Student: What surface of the target does this minibinder cover?

Tutor: A strand of a RecB-family nuclease from Caldisphaera, along with the hydrophobic faces and charged rims of neighboring helices. All structures and binding outcomes here are computed predictions, not measurements.

Student: The target sequence is: MDAKIIPVIHNVSSVQKLIDMAKLSFGFGYKMIIISKAYGSAAQNGIAEVFKIALKEGKGVVVLPDLKDALELYNPKKVILIDKDNAKEEIDIVNPPVNNETLIVFNGSDSSFSPNELTLGEPYYIKGIKSRIGSVAEAALILYSFSQGHVV

The starting binder is: RTRLAFRRFDDGGLEISFRFDGGIFMFVDLDDPEDFESELRNIIRYLRRRGLEDLAEPLLAELARR

Co-folded model of the target and the binder:
Amino acid sequence: MDAKIIPVIHNVSSVQKLIDMAKLSFGFGYKMIIISKAYGSAAQNGIAEVFKIALKEGKGVVVLPDLKDALELYNPKKVILIDKDNAKEEIDIVNPPVNNETLIVFNGSDSSFSPNELTLGEPYYIKGIKSRIGSVAEAALILYSFSQGHVV
Amino acid sequence: RTRLAFRRFDDGGLEISFRFDGGIFMFVDLDDPEDFESELRNIIRYLRRRGLEDLAEPLLAELARR
Repeated sequence: MDAKIIPVIHNVSSVQKLIDMAKLSFGFGYKMIIISKAYGSAAQNGIAEVFKIALKEGKGVVVLPDLKDALELYNPKKVILIDKDNAKEEIDIVNPPVNNETLIVFNGSDSSFSPNELTLGEPYYIKGIKSRIGSVAEAALILYSFSQGHVV
Repeated sequence: RTRLAFRRFDDGGLEISFRFDGGIFMFVDLDDPEDFESELRNIIRYLRRRGLEDLAEPLLAELARR
């Protein structure tokens, strides 16, 4: 059974950020994405744009009220939270670890995850990067790296 | 009671959505039949755990159709 990695875009209000995250994820070969806790224009307009992209490319999109729902739906073996401030582990994008049934969660607000959210997964950041570079850039580096070593 | 919505596409894709307090939207349009069936089973399990059997039943029928 091949490993499955699903990108999660969490706590997001930007239409453009949703579009960027969908395009990069599908462009790297990920078959589906999860959007959790979308609000504002992302909820009103951005989800519809992502559905159009996914339909055109034959990809999947799952939209959920909160991150906890993603864990319940998929029961993953590992949840990686991309969080510079709280990270206790590093992702080496040159030599990415082998992961199996993993959710990789990006904070669409470009802030730290809340204490309750931190109980749901393990906080990581990219080895050698000194400060936050934004969720789209983080996703591009991490998801590209993981797509090279895993079946997505 | 929450209503389940289906929208079928020519390529065999399926948009699945239901609205409950807070709004839950699910869209499953996967080219790979094994991946599509896997996602349907996940959604069915999720709905059943919430006691939403009447929403799961049409998805079971869709799974059997495939």

First comes I43P+R45K+R50G, in the binder's helix. Ile43 grazes target Leu73, Arg45 hydrogen-bonds to that leucine's backbone, and Arg50 forms salt bridges with target Asp69 and Glu72. Is this mutant stronger or weaker?

Tutor: Far weaker in prediction, with no reliable pose. Proline and glycine may destabilize the helix, and glycine cannot form salt bridges, but no change is isolated.

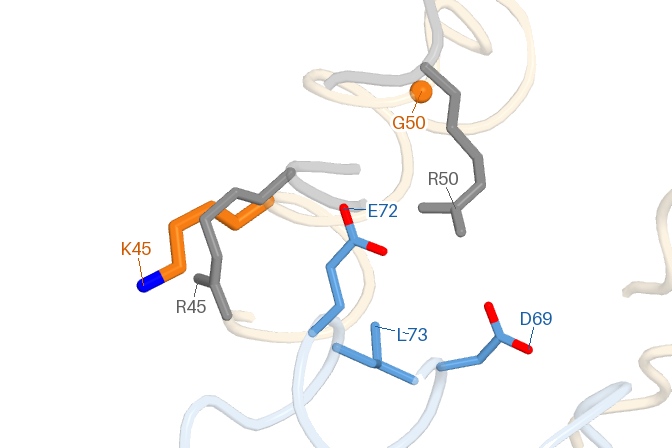
R50G and R45K near target Asp69, Glu72 and Leu73, with old side chains gray, new ones orange and target residues blue. Dashes in these pictures mark polar contacts in a single prediction; the text counts only contacts that most of the models share.

Student: In that helix, Glu39 pairs with target Lys4, touches Met32 and hydrogen-bonds to Tyr74. Is E39K an improvement?

Tutor: No, a predicted regression, and the pose is uncertain. Lysine probably repels target Lys4.

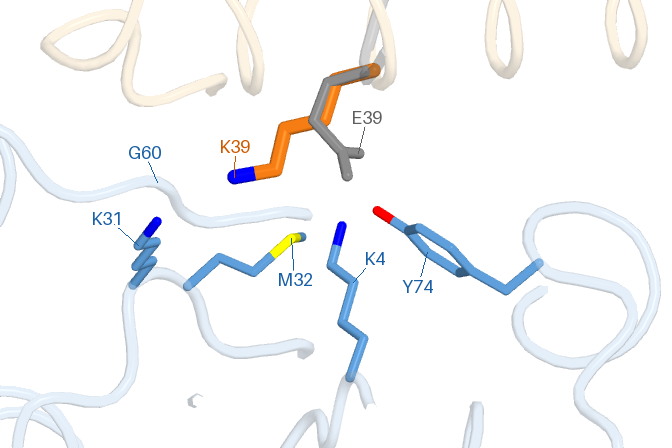
E39K, overlaid on the earlier pose, near target Lys4, Met32 and Tyr74.

Student: Binder loop residue Leu30 touches target Lys59, while binder Asp32 and Asp35 pair with target Lys31. Which way does L30Q+D32Q+D35S move binding?

Tutor: Predicted binding stays put. The glutamines only graze target Gly58 and Lys31, and the serine has no steady partner, so those salt bridges seem dispensable.

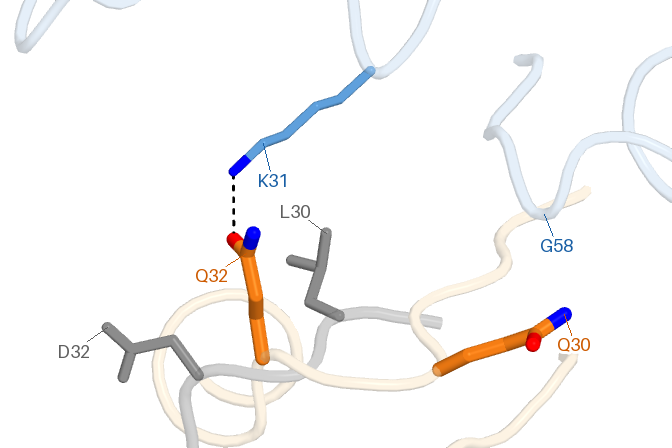
L30Q and D32Q near target Lys31 and Gly58, with the old binder overlaid on the new pose.

Student: Met26, in the binder's third strand, rests against target Val62. What does M26W do to affinity?

Tutor: It leaves predicted affinity alone. Tryptophan only skims target Val61, Val62 and Val63, apparently gaining nothing from its bulk.

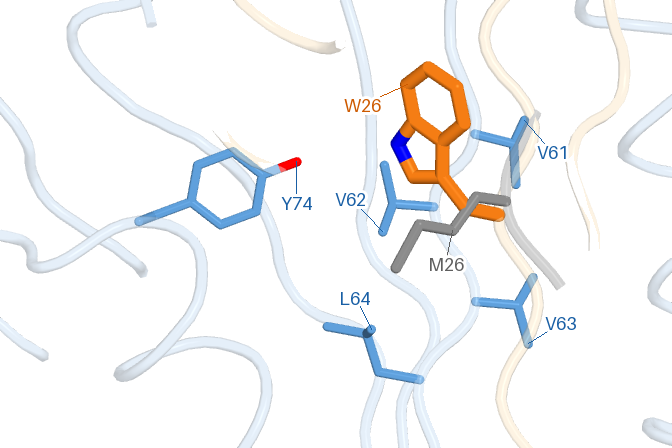
M26W beside target Val61, Val62 and Val63.

Student: True or false: R45H, replacing the arginine bonded to target Leu73's backbone, weakens binding.

Tutor: False; modeled binding barely shifts. Histidine makes no lasting contact, suggesting that bond matters little.

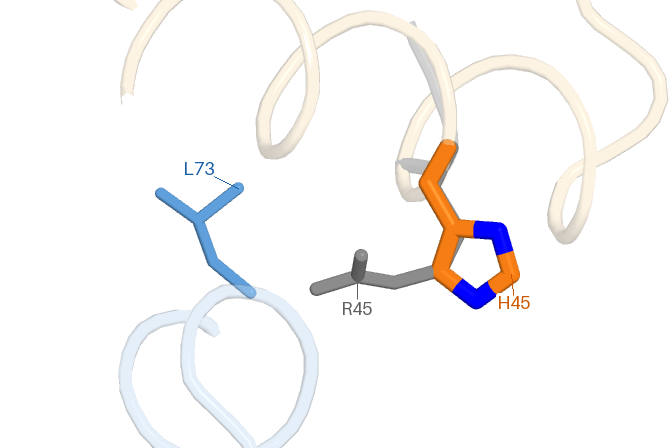
R45H near target Leu73.

Student: Binder helix residue Tyr46 hydrogen-bonds to target Asp69 and lies against Glu72 and Leu73. Where does Y46F stand against the running best, still the starting design?

Tutor: Ahead in predicted binding, so it carries forward. Phenylalanine keeps the packing without the hydrogen bond, and binder Phe20 reaches target Pro65, though backbone bonds to target Val61 and Val63 disappear. Perhaps the hydroxyl's bond doesn't repay the cost of shedding water.

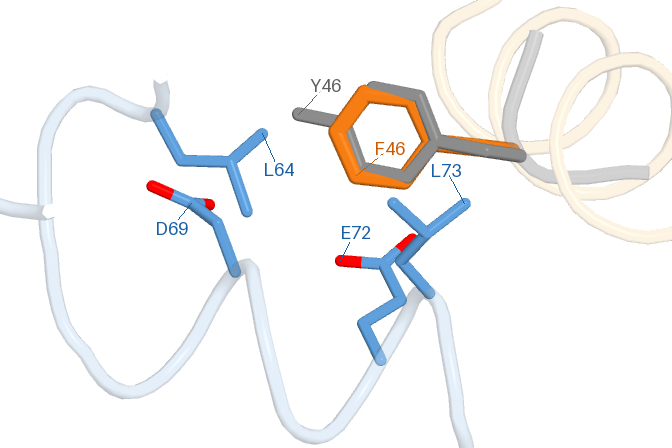
Y46F beside target Asp69, Glu72 and Leu73.

Student: Binder Ile43 brushes target Leu73. Is I43R stronger or weaker?

Tutor: Neither; it is predicted to bind equivalently. Arginine only skims target Val62, Leu73 and Tyr74, probably too lightly to matter.

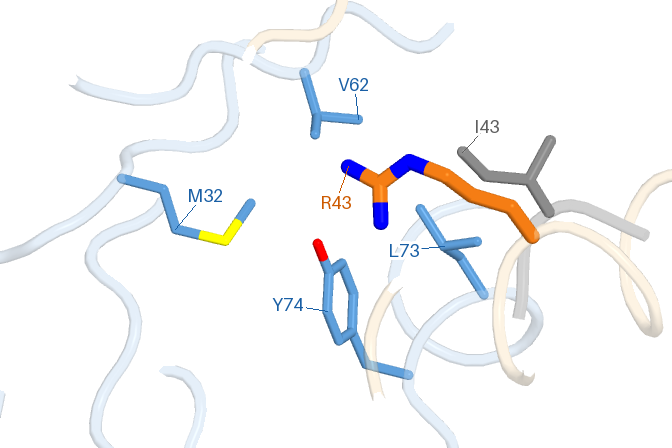
I43R near target Val62, Leu73 and Tyr74.

Student: Binder strand residue Phe27 now just grazes target Phe51 and Val61. Does F27S improve binding?

Tutor: No, predicted binding regresses. The pose shifts, with serine touching target Phe51 and bonding to Val61 through the backbone, while binder Phe9 loses target Leu55. The ring may help seat the binder.

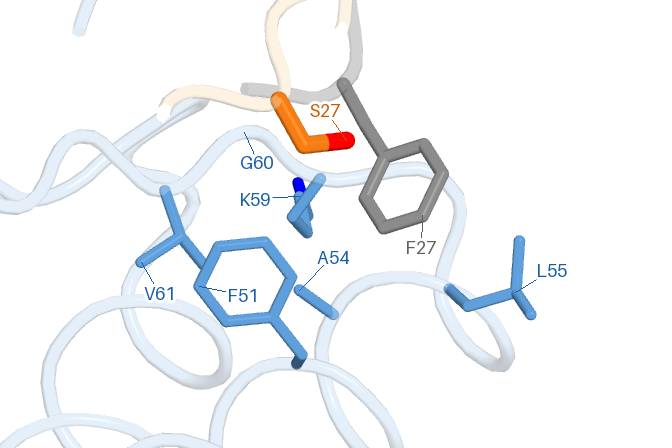
F27S near target Phe51, Leu55 and Val61.

Student: Binder Leu30 has no steady partner in the running best. In what direction does L30F move binding?

Tutor: Sharply upward in prediction, making this the running best. Phenylalanine lies against target Ala54, Leu55 and Gly58, with a backbone hydrogen bond to Lys59. The larger ring likely reaches a hydrophobic patch that leucine misses.

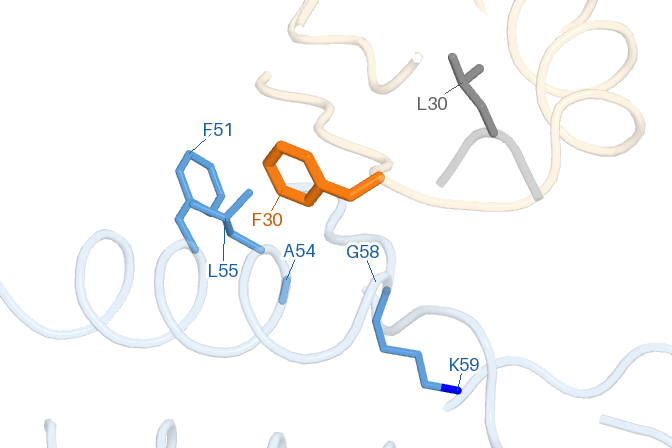
L30F near target Ala54, Leu55 and Gly58, with the old binder overlaid on the new pose.

Student: Next in that loop, Asp31 touches target Gly58. What does D31P do to affinity?

Tutor: It greatly reduces predicted affinity. Proline still touches target Gly58, so that contact doesn't explain it; the rigid ring may strain the loop.

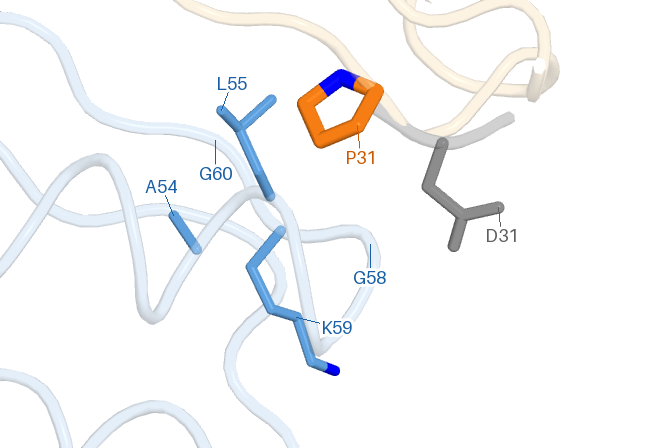
D31P near target Gly58 and Lys59.

Student: Binder Phe25 touches target Leu64 and Leu73; binder Val28 touches target Phe51 and bonds to Val61's backbone; binder Phe46 covers target Asp69, Glu72 and Leu73. True or false: F25T+V28T+F46L weakens binding.

Tutor: True, it is predicted to be far weaker. Leucine keeps target Glu72 and Leu73, but both threonines merely brush the target strand. Lost hydrophobic packing and strand pairing are plausible causes.

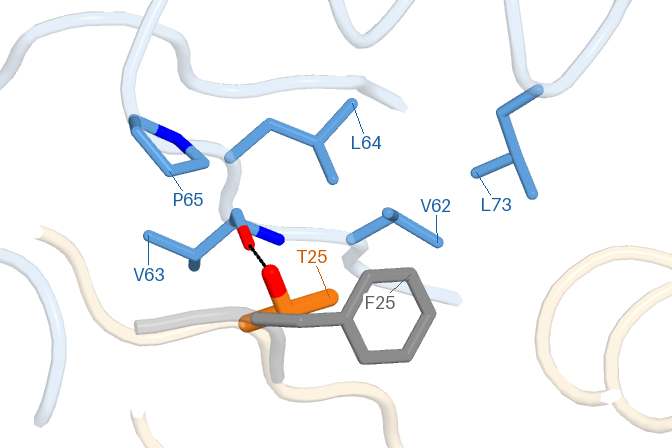
F25T near target Val63, Leu64 and Leu73.

Student: Where does A5T+F46Y+R50K stand? Binder Ala5, in the first strand, has no steady contact, Phe46 sits as before, and Arg50 pairs with target Asp69 and Glu72, near Lys68.

Tutor: Far behind in prediction. Threonine finds no partner, lysine keeps the salt bridges, and tyrosine again bonds to target Asp69. The restored hydroxyl may contribute, given Y46F, but the contacts don't explain so large a drop.

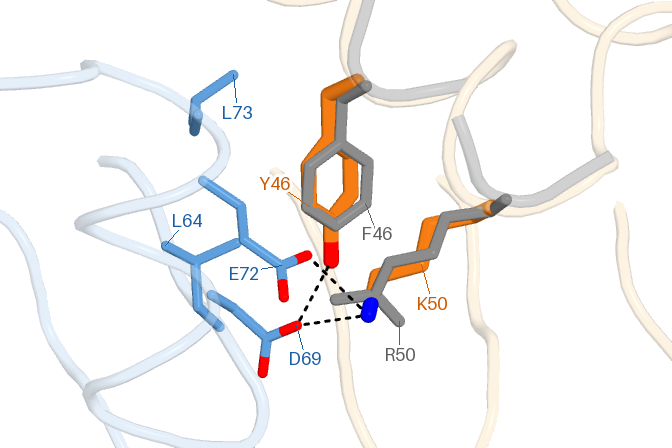
F46Y and R50K near target Asp69, Glu72 and Leu73.

Student: Binder Phe20, in the second strand, touches target Pro65 and Asp69; binder Asp31 touches target Gly58; binder Glu39 holds target Lys4, Met32 and Tyr74. Is F20T+D31E+E39I stronger or weaker?

Tutor: Much weaker, as modeled. Positions 20 and 31 lose their contacts, and isoleucine keeps only target Met32. Any of these losses could matter.

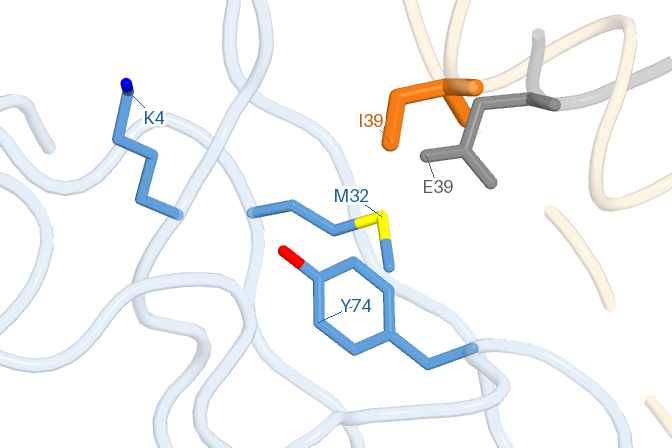
E39I near target Lys4, Met32 and Tyr74.

Student: Is R1G+D29F+E39Q an improvement? Binder Arg1 has no steady contact, Glu39 is as before, and Asp29, in the third strand, touches target Gly60.

Tutor: Yes, a predicted improvement, and it becomes the running best. Phenylalanine meets target Val62, while glutamine keeps the bond to target Tyr74 without the Lys4 salt bridge. Added hydrophobic contact may help, though no single change can take the credit.

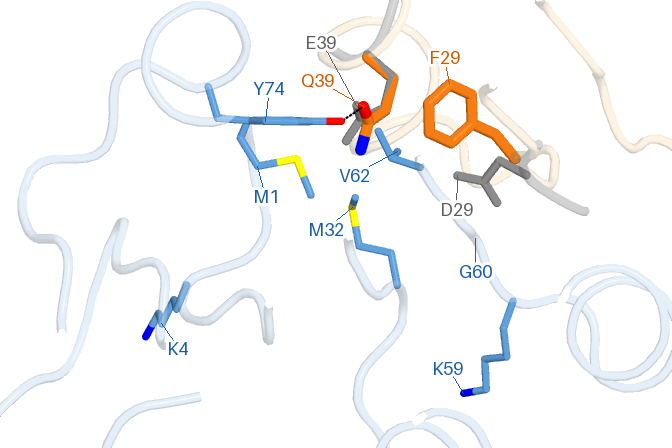
E39Q and D29F near target Lys4, Val62 and Tyr74.

Student: Binder Phe27 now rests on target Val62 and Leu73. Which way does F27I move binding?

Tutor: Downward, in prediction. Isoleucine keeps target Val62 but loses Leu73. Like serine, it seems a poor substitute for the ring.

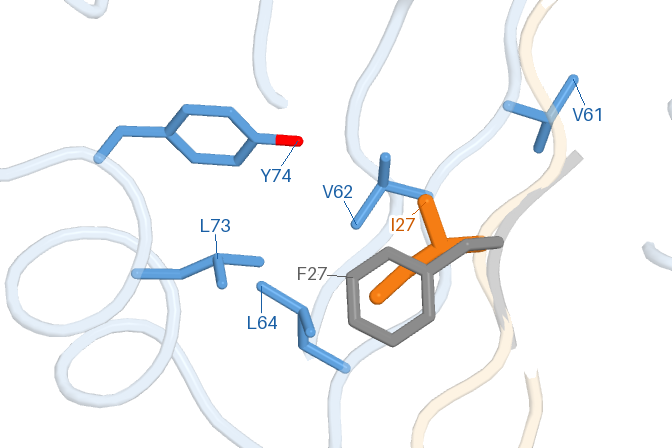
F27I near target Val62 and Leu73.

Student: Binder Phe25 covers target Leu64, Pro65 and Asp69, binder Met26 touches target Val63 and bonds to its backbone, and binder Phe27 sits as before. What does F25R+M26A+F27I do to affinity?

Tutor: It reduces predicted affinity severely. The pose shifts, arginine and alanine barely reach the target, and isoleucine takes over the bond to target Val63. Binder Val28 loses target Phe51 and Val61, and binder Phe30 loses target Leu55. The large hydrophobic side chains probably keep the strands aligned.

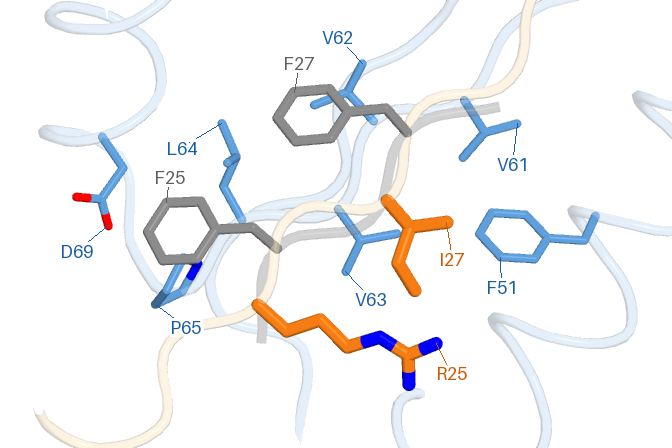
F27I and F25R near target Phe51, Val63, Leu64 and Pro65.

Student: Which design is best overall?

Tutor: The one carrying R1G+D29F+L30F+E39Q+Y46F, predicted to bind far better than the start, with a confidently modeled interface: GTRLAFRRFDDGGLEISFRFDGGIFMFVFFDDPEDFESQLRNIIRFLRRRGLEDLAEPLLAELARR

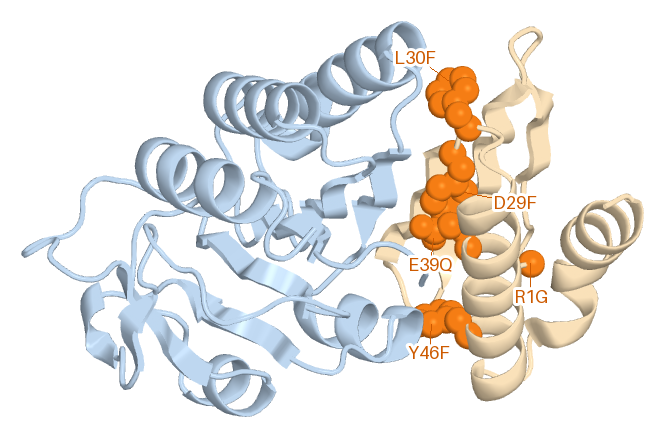
The final complex, with the target pale blue, the binder pale orange and side chains that differ from the start as orange spheres.

Student: What does this target want from a binder?

Tutor: The predictions favor a hydrophobic strand, with binder Met26 and Val28 pairing through their backbones with target Val63 and Val61. They favor phenylalanines around it: binder position 25 on target Leu64 and Pro65, 27 on Val62 and Leu73, 30 on Leu55 and Gly58, and possibly 29 on Val62. In the binder's helix, they favor phenylalanine over tyrosine at 46, against target Glu72 and Leu73, and apparently a side chain at 39 that hydrogen-bonds to target Tyr74.

Salt bridges to target Lys31 look optional. The predictions disfavor proline at binder position 31, lysine at 39, losing the ring at 27, and combinations that make the strand more polar or put proline and glycine in the helix.